# Fitting a minibinder to a Methylobacterium Fic/DOC protein

A tryptophan was the most distinctive residue of this site, a broad aromatic ring at one end of a helical surface rich in leucine and isoleucine. It belonged to our target, a Fic/DOC family protein from Methylobacterium sp. B4. We began with a 72-residue minibinder built around two helices.

Target sequence: MIHYQFETIHPFSDGNGRVGRMLITLHLYMRGVIREPLLYLSPVFERRKDEYIDRMYDVSRHGAWGAWIAFFLDVVCEACEATIETADALLALQADYRARLREAGRSANLVALLDQLFRRQVVTIPQVAEHLDVQYRSAQLNVDALVRVGILEEIAGTANPKYFIARGIRDIINQTPGRNA

Starting binder: MKRRRKESFAEEPEDFIEELYDLVDEFREFVKAYRDDDDSGDDVDELFEMLERVYEKIYELEDRFEELRDGR

Folding the sequences together gives this model.
Amino acid sequence: MIHYQFETIHPFSDGNGRVGRMLITLHLYMRGVIREPLLYLSPVFERRKDEYIDRMYDVSRHGAWGAWIAFFLDVVCEACEATIETADALLALQADYRARLREAGRSANLVALLDQLFRRQVVTIPQVAEHLDVQYRSAQLNVDALVRVGILEEIAGTANPKYFIARGIRDIINQTPGRNA
Amino acid sequence: MKRRRKESFAEEPEDFIEELYDLVDEFREFVKAYRDDDDSGDDVDELFEMLERVYEKIYELEDRFEELRDGR
Repeated sequence: MIHYQFETIHPFSDGNGRVGRMLITLHLYMRGVIREPLLYLSPVFERRKDEYIDRMYDVSRHGAWGAWIAFFLDVVCEACEATIETADALLALQADYRARLREAGRSANLVALLDQLFRRQVVTIPQVAEHLDVQYRSAQLNVDALVRVGILEEIAGTANPKYFIARGIRDIINQTPGRNA
Repeated sequence: MKRRRKESFAEEPEDFIEELYDLVDEFREFVKAYRDDDDSGDDVDELFEMLERVYEKIYELEDRFEELRDGR
């Protein structure tokens, strides 16, 4: 669908090659050719793809470039707002998790492990030992402490090594911006 | 249909922000060219207002990424 309509638009005479370049960039993004960071817009475009098709048709038939630009800018704004909500949820979770560590009597190693989990939500005991520069037993004690306060959980069915996940963090990160039911 | 991967969100937010600015900058240049072709001022002004709103959101997102990184 999108491929066919994109090719149909190429013959349009807006007289400005910049519009064509922006459409090519957007088309490559929607086909997954452009680099990963731009993929944050894809969920919003996919949800609103019928609207996208209508706007491209209007450009084709009526030269309605203003409406198309407004639609695109609205999509970018929506994606940014959704990502900001995700970031705010992560900040709130970070504050909650740091409070749990203070109440549980906390070492510098527990804080360092928590901070790492916001960058990498799935870990093993050897990885934690390497990151903290401690012996395996010390890494295991730190992981166990985070399991006890509900920050980490063991992934069932894993062994040698066991895998642990910060599911609360992972769930926030995996929410799709702009997703609808 | 599967999400492909979201492996670098927290590790390289600066690249994501830079690409958003670059993309919106391309649209800003197009709107500037459209204005110079003697188009109706009200429609173009609304597009510039939307551009400014989008830049503000990108800037706000950038601040959030810096806060997440600076949680030391």

Nobody measured binding here; every structure and outcome came from computational prediction. A script chose the replacements, always in the binder, and each design was compared with the best so far, the current lead.

## The first helix and the loop before it

We started with Arg5 to Pro and Phe30 to Pro. Arg5 had no lasting contact, while Phe30 lay against target Val19, Trp65 and Ile69. Predicted affinity was lower. Pro30 kept only Val19, and since proline lacks the backbone NH that a helix needs, it may have cost both packing and helical stability.

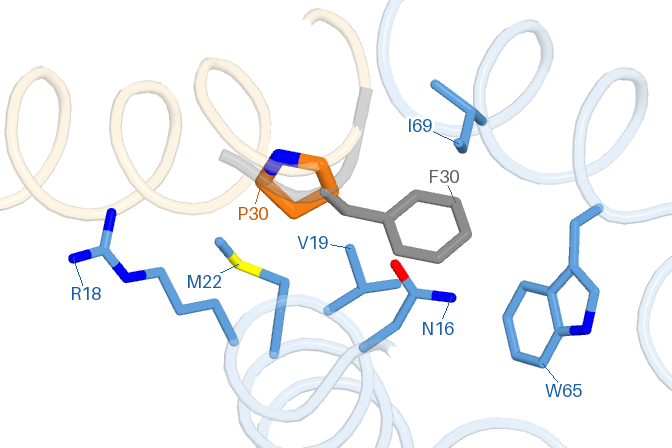
Phe30 to Pro near target Val19, Trp65 and Ile69, with the old side chain gray, the new one orange and the target's residues blue. The close-ups each come from a single predicted structure, whose polar contacts are dashed; the text goes by what most predictions agree on, which may be fewer bonds.

Next came Phe9 to Leu, at a loop position without a regular partner, and Leu51 to Tyr, where leucine met target Leu73. The design was inferior by the score. Leu9 grazed target Glu36, Tyr51 still met Leu73, and the binder shifted. Tyrosine's bulk may have fitted poorly, though the contacts did not settle it.

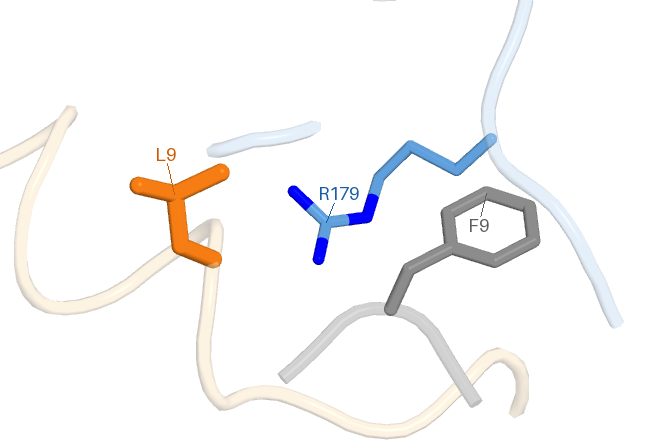
Phe9 to Leu near target Arg179, with the old binder laid onto the new pose.

Then we had Phe16 to Met and Asp37 to Ala. Phe16 rested on target Tyr40, and Asp37 had no consistent partner. The pair was predicted to stabilize the complex and became the current lead. Met16 kept Tyr40 and Ala37 stayed free, while binder Leu20, Tyr34 and Lys57 gained target Cys80, Trp65 and Cys77, respectively. Flexible methionine or helix-favoring alanine may have let the helices settle closer.

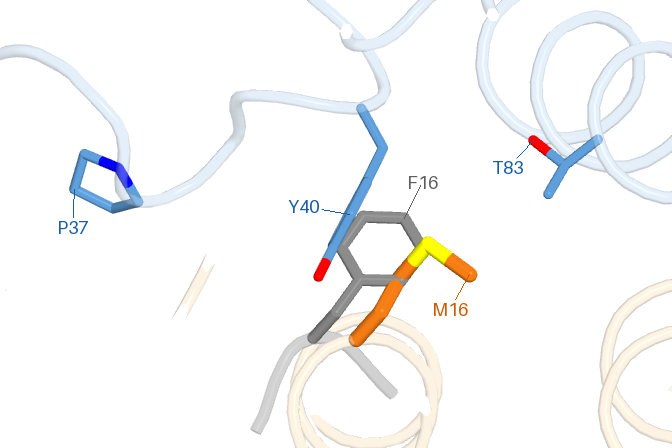
Phe16 to Met beside target Pro37, Tyr40 and Thr83.

Glu26 to Ala removed a side chain that brushed target Arg18, and Phe30 to Ile removed the ring on Val19, Trp65 and Ile69. Together they were predicted to be harmless, and the lead stayed. Ala26 had no steady partner, but in a shifted pose Ile30 found target Met22, Leu23 and Leu26. One hydrophobic contact patch apparently substituted for another.

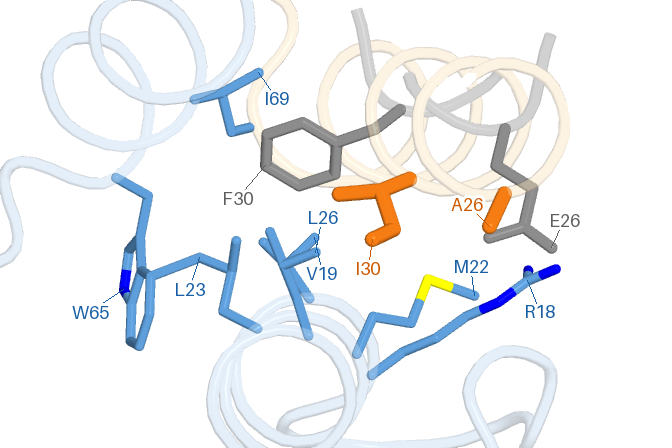
Phe30 to Ile and Glu26 to Ala among target Arg18, Met22, Leu26 and Trp65.

The following design combined Arg5 to Glu, Glu29 to Ala, Phe30 to Pro and Gly71 to Arg. Arg5 was free, Glu29 skimmed target Arg18, Phe30 held its hydrophobic patch, and Gly71 made a backbone hydrogen bond to target Arg98. The predicted effect was strongly negative. Arg71 kept that bond and added target Leu91 and Gln94, but the other new residues held nothing as the binder moved. A mid-helix proline was again a plausible culprit.

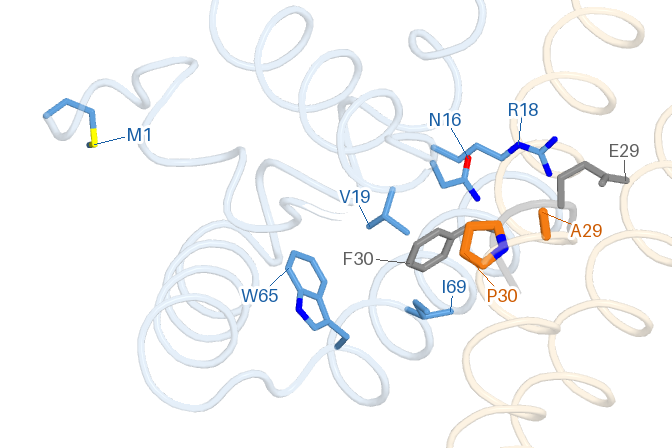
Phe30 to Pro and Glu29 to Ala near target Arg18, Val19, Trp65 and Ile69.

Ser8 to Gly and Asp36 to Ala changed residues with no sustained target contact. They were predicted to destabilize the complex. Neither new residue found a partner, yet the pose moved: binder Tyr34 left target Trp65 and Gly66, and binder Val54 left target Val76. Local contacts offered no explanation.

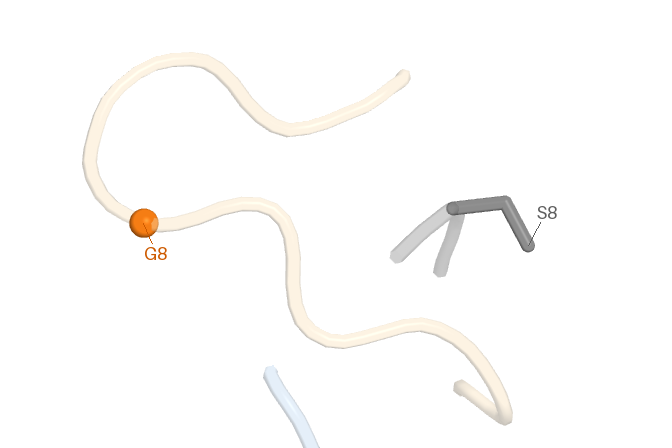
Ser8 to Gly, with the old binder laid onto the new pose and no target residue close enough to draw.

## Along the target helix from Ile69 to Glu81

Pro13 to Val came with Leu47 to Ala. Pro13 had been unengaged, whereas Leu47 covered target Ile69 and Ala70. Predicted affinity was essentially unchanged. Ala47 retained only Ile69, Val13 reached target Thr83, and binder Glu12 formed a salt bridge with target Arg179. Gains near the binder's N-terminus may have offset the lost packing.

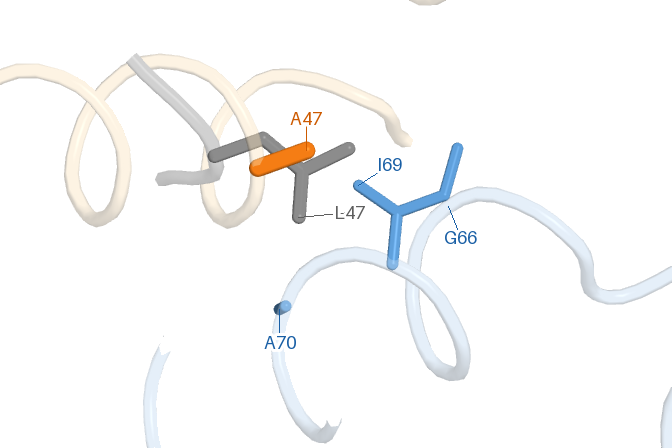
Leu47 to Ala facing target Gly66, Ile69 and Ala70.

We then saw Phe9 to His, Asp15 to Ser, Arg53 to Lys and Val54 to Leu. The first two positions were free, Arg53 grazed target Cys77, and Val54 sat on target Leu73 and Val76. This combination was predicted to be harmful. Lys53 settled on Cys77, while Leu54 kept Val76 but traded Leu73 for Cys77. The first helix also lost contacts with target Trp68, Ile69 and Phe72, so leucine's shape may have nudged the binder out of register.

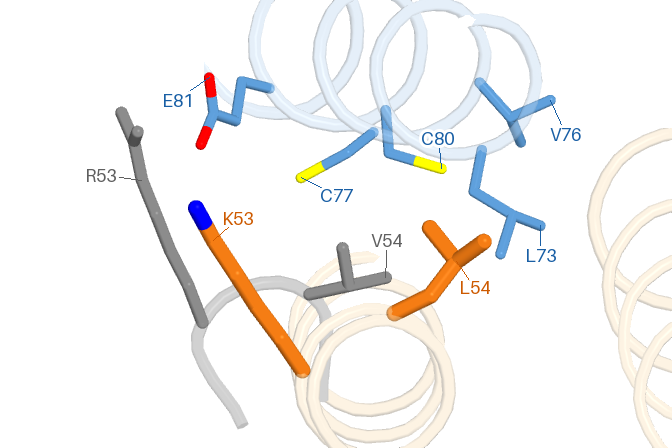
Val54 to Leu and Arg53 to Lys opposite target Leu73, Val76 and Cys77.

Another design carried Arg5 to Glu, Glu19 to Gly, Leu23 to Phe and Glu26 to Asp. Arg5 had no partner, the glutamates lightly touched target Tyr40 and Arg18, respectively, and Leu23 lay on target Phe72. By the score, it was inferior. Phe23 added target Leu38 and Asp26 brushed Met22, but Gly19 held nothing and the pose changed. Glycine and aspartate both favor helices less than glutamate does, which may have outweighed the added packing.

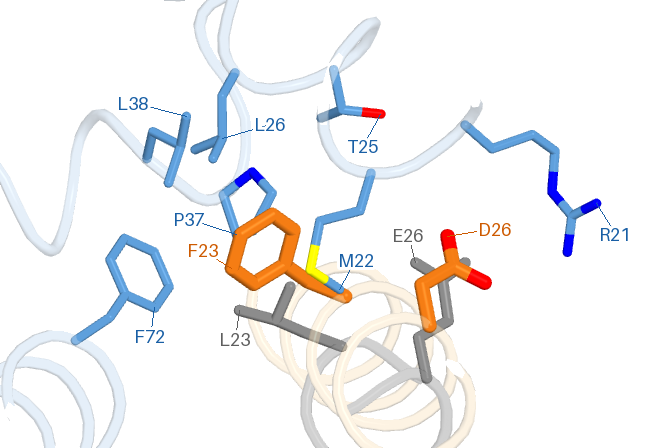
Leu23 to Phe and Glu26 to Asp near target Met22, Leu38 and Phe72.

Arg53 to Tyr and Lys57 to Arg altered neighbors on the second helix. Arg53 only skimmed target Cys77; Lys57 lay along Cys77 and formed a salt bridge with target Glu81. Predicted affinity fell. Tyr53 leaned on Cys77 and hydrogen-bonded to Glu81, while Arg57 touched Glu81 without the salt bridge. The two may have competed for that carboxylate.

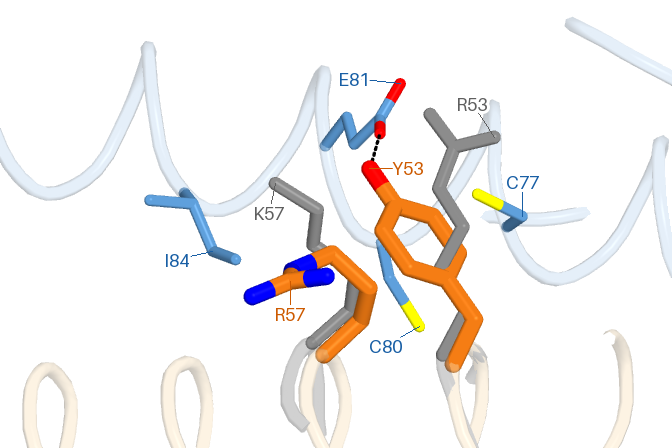
Lys57 to Arg and Arg53 to Tyr beside target Cys77, Cys80 and Glu81.

## The hydrophobic center and its polar rim

Phe27 to Ile, Tyr34 to Trp, Val54 to Ile and Glu67 to Arg arrived together. On the target, Phe27 spanned Met22, Trp68, Ile69, Phe72 and Leu73; Tyr34 met Trp65 and Gly66; Val54 met Leu73 and Val76; and Glu67 met Leu91. The predicted effect was neutral. Ile27 kept just Phe72 and Leu73, Trp34 added Ile69, Ile54 added Cys77, and Arg67 stayed on Leu91. The extra packing perhaps balanced the smaller footprint at 27 and the loss of binder Lys57's salt bridge.

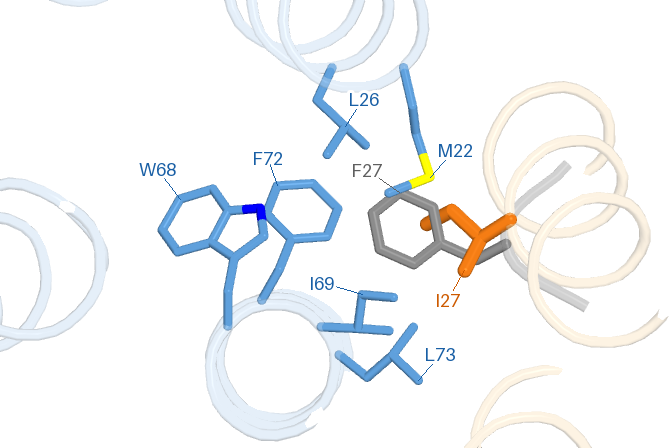
Phe27 to Ile among target Met22, Trp68, Phe72 and Leu73.

Next were Arg5 to Glu, Glu19 to Gln, Leu47 to Ile and Arg72 to Gln. Arg5 was free, Glu19 brushed target Tyr40, and Leu47 covered Ile69 and Ala70. Arg72 paired with target Asp115, despite lying close to positively charged Arg98. The set was predicted to destabilize the complex. In a shifted pose, Gln19 met target Leu38, Ile47 moved to Gly66, and Gln72 only grazed Gln94. The lost salt bridge and displaced packing may both have contributed.

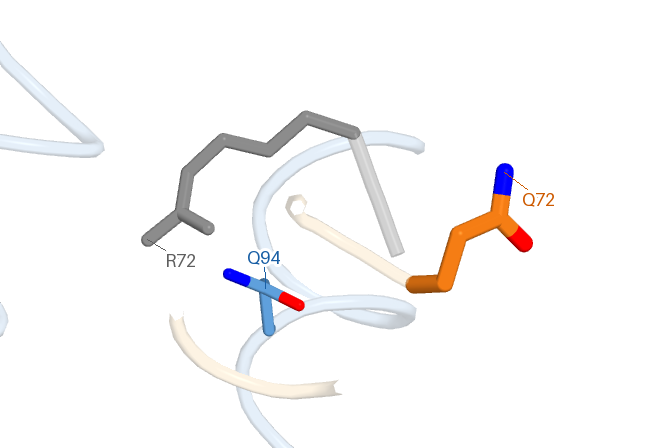
Arg72 to Gln near target Gln94, with the old binder laid onto the new pose.

Glu19 to Ala, Phe30 to Asn, Ala33 to Leu and Lys57 to Gln followed. Glu19 had skimmed target Tyr40, Phe30 had covered Val19, Trp65 and Ile69, Ala33 had been free, and Lys57 had met Cys77 and paired with Glu81. Predicted affinity was lower. Leu33 gained target Arg18, but Ala19 had no partner, Asn30 reached only Met22, and Gln57 lay on Cys77 and Cys80 without a salt bridge. Polar asparagine probably suited this greasy surface poorly.

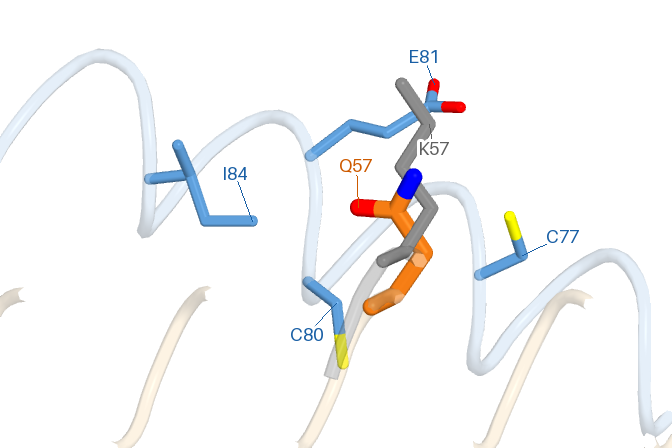
Lys57 to Gln facing target Cys77, Cys80 and Glu81.

Arg5 to His changed the free loop residue, and Arg53 to Tyr again changed the one grazing target Cys77. The predicted effect was negative. His5 stayed free, and Tyr53 once more met Cys77 and hydrogen-bonded to Glu81, while binder Lys57 lost Cys77. Tyrosine may have crowded its neighbor, so a new hydrogen bond need not have meant a net gain.

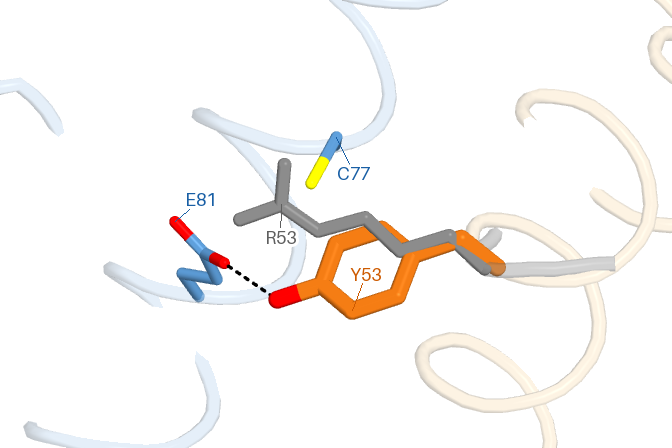
Arg53 to Tyr beside target Cys77 and Glu81.

## Around Phe72, Leu73 and the Leu38 loop

We next had Arg5 to Glu, Phe27 to Asn, Leu47 to Arg and Met50 to Tyr. Arg5 was unengaged, Phe27 filled the patch around target Phe72, Leu47 covered Ile69 and Ala70, and Met50 touched Ala70, Leu73 and Asp74. The design was far inferior by the score. Tyr50 preserved its contacts, but the binder moved, Asn27 scarcely reached Ile69, and Arg47 retreated to Gly66. Putting polar groups against the hydrophobic center was the likeliest cause.

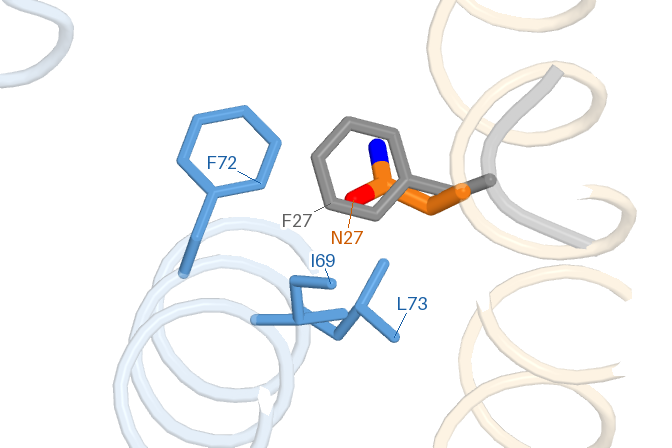
Phe27 to Asn near target Ile69, Phe72 and Leu73, with the old binder laid onto the new pose.

Then came Ala10 to Ile, Phe27 to Leu, Phe30 to Ile and Val54 to Ile. Ala10 had no regular partner, the phenylalanines covered the target from Val19 and Trp65 across to Phe72 and Leu73, and Val54 met Leu73 and Val76. These were predicted to be helpful, and the design became the current lead. On the target, Ile10 reached Leu90 and Ile173, Leu27 held Phe72 and Leu73, Ile30 met Leu26 and Ile69, and Ile54 added Cys77. The pose shifted, and binder Glu14 paired with target Arg119 while Glu26 hydrogen-bonded to target Tyr29. A new loop anchor and slimmer central side chains may have improved the fit, though no replacement was tested alone.

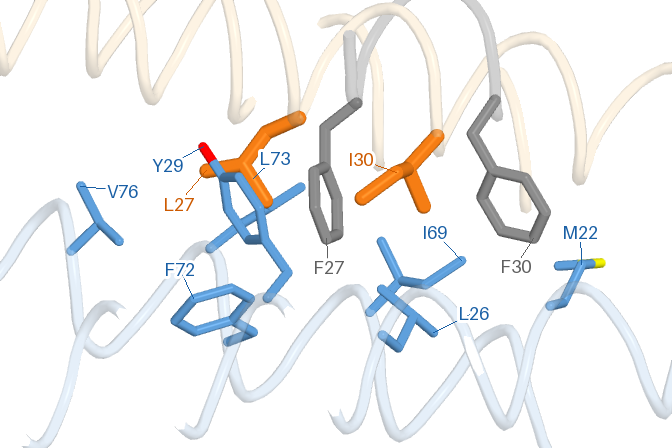
Phe27 to Leu and Phe30 to Ile among target Leu26, Ile69, Phe72 and Leu73.

Glu19 to Asp shortened a side chain now resting on target Leu38, and Arg53 to Glu reversed a charge that had no steady partner. Predicted affinity hardly moved, and the lead stayed. Asp19 brushed target Pro37, Leu38 and Tyr40, while Glu53 lay on Cys77. These small changes at the rim apparently mattered little.

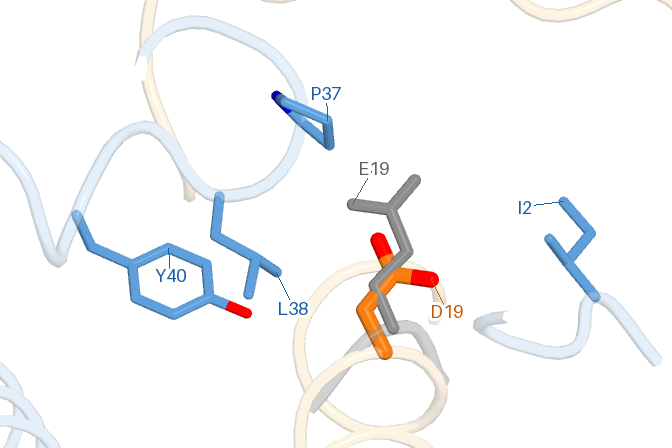
Glu19 to Asp beside target Pro37, Leu38 and Tyr40.

## What this surface asked of a binder

The best design overall carried Ala10 to Ile, Phe16 to Met, Phe27 to Leu, Phe30 to Ile, Asp37 to Ala and Val54 to Ile. It was superior to the start by the score, and its interface was predicted with confidence.

Final binder: MKRRRKESFIEEPEDMIEELYDLVDELREIVKAYRDADDSGDDVDELFEMLERIYEKIYELEDRFEELRDGR

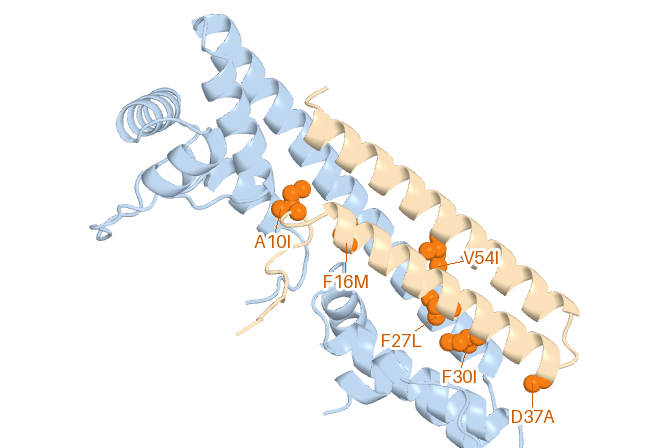
The whole final complex, with the target pale blue, the binder pale orange and the side chains that differ from the start as orange spheres.

The predictions favored a continuous hydrophobic face. Binder Leu27, Ile30, Leu47, Met50, Leu51 and Ile54 covered the target surface around Ile69, Phe72 and Leu73, with aromatic Tyr34 against Trp65. Positions 27 and 30 needed nonpolar side chains, but apparently not rings. Farther along, binder Leu61 met target Thr83 and Ile84, while Ile10 and Leu68 converged on target Leu90.

At the rim, the favored design matched charges: binder Lys57 with target Glu81, Arg64 with Asp88, Glu11 with Arg120, and Glu14 with Arg119.

Because replacements always came in groups, the warnings were tentative. The predictions favored avoiding proline at 30, asparagine at 27 or 30, arginine at 47 and tyrosine at 51 or 53, and keeping the center of the interface nonpolar, with the charges at its edge.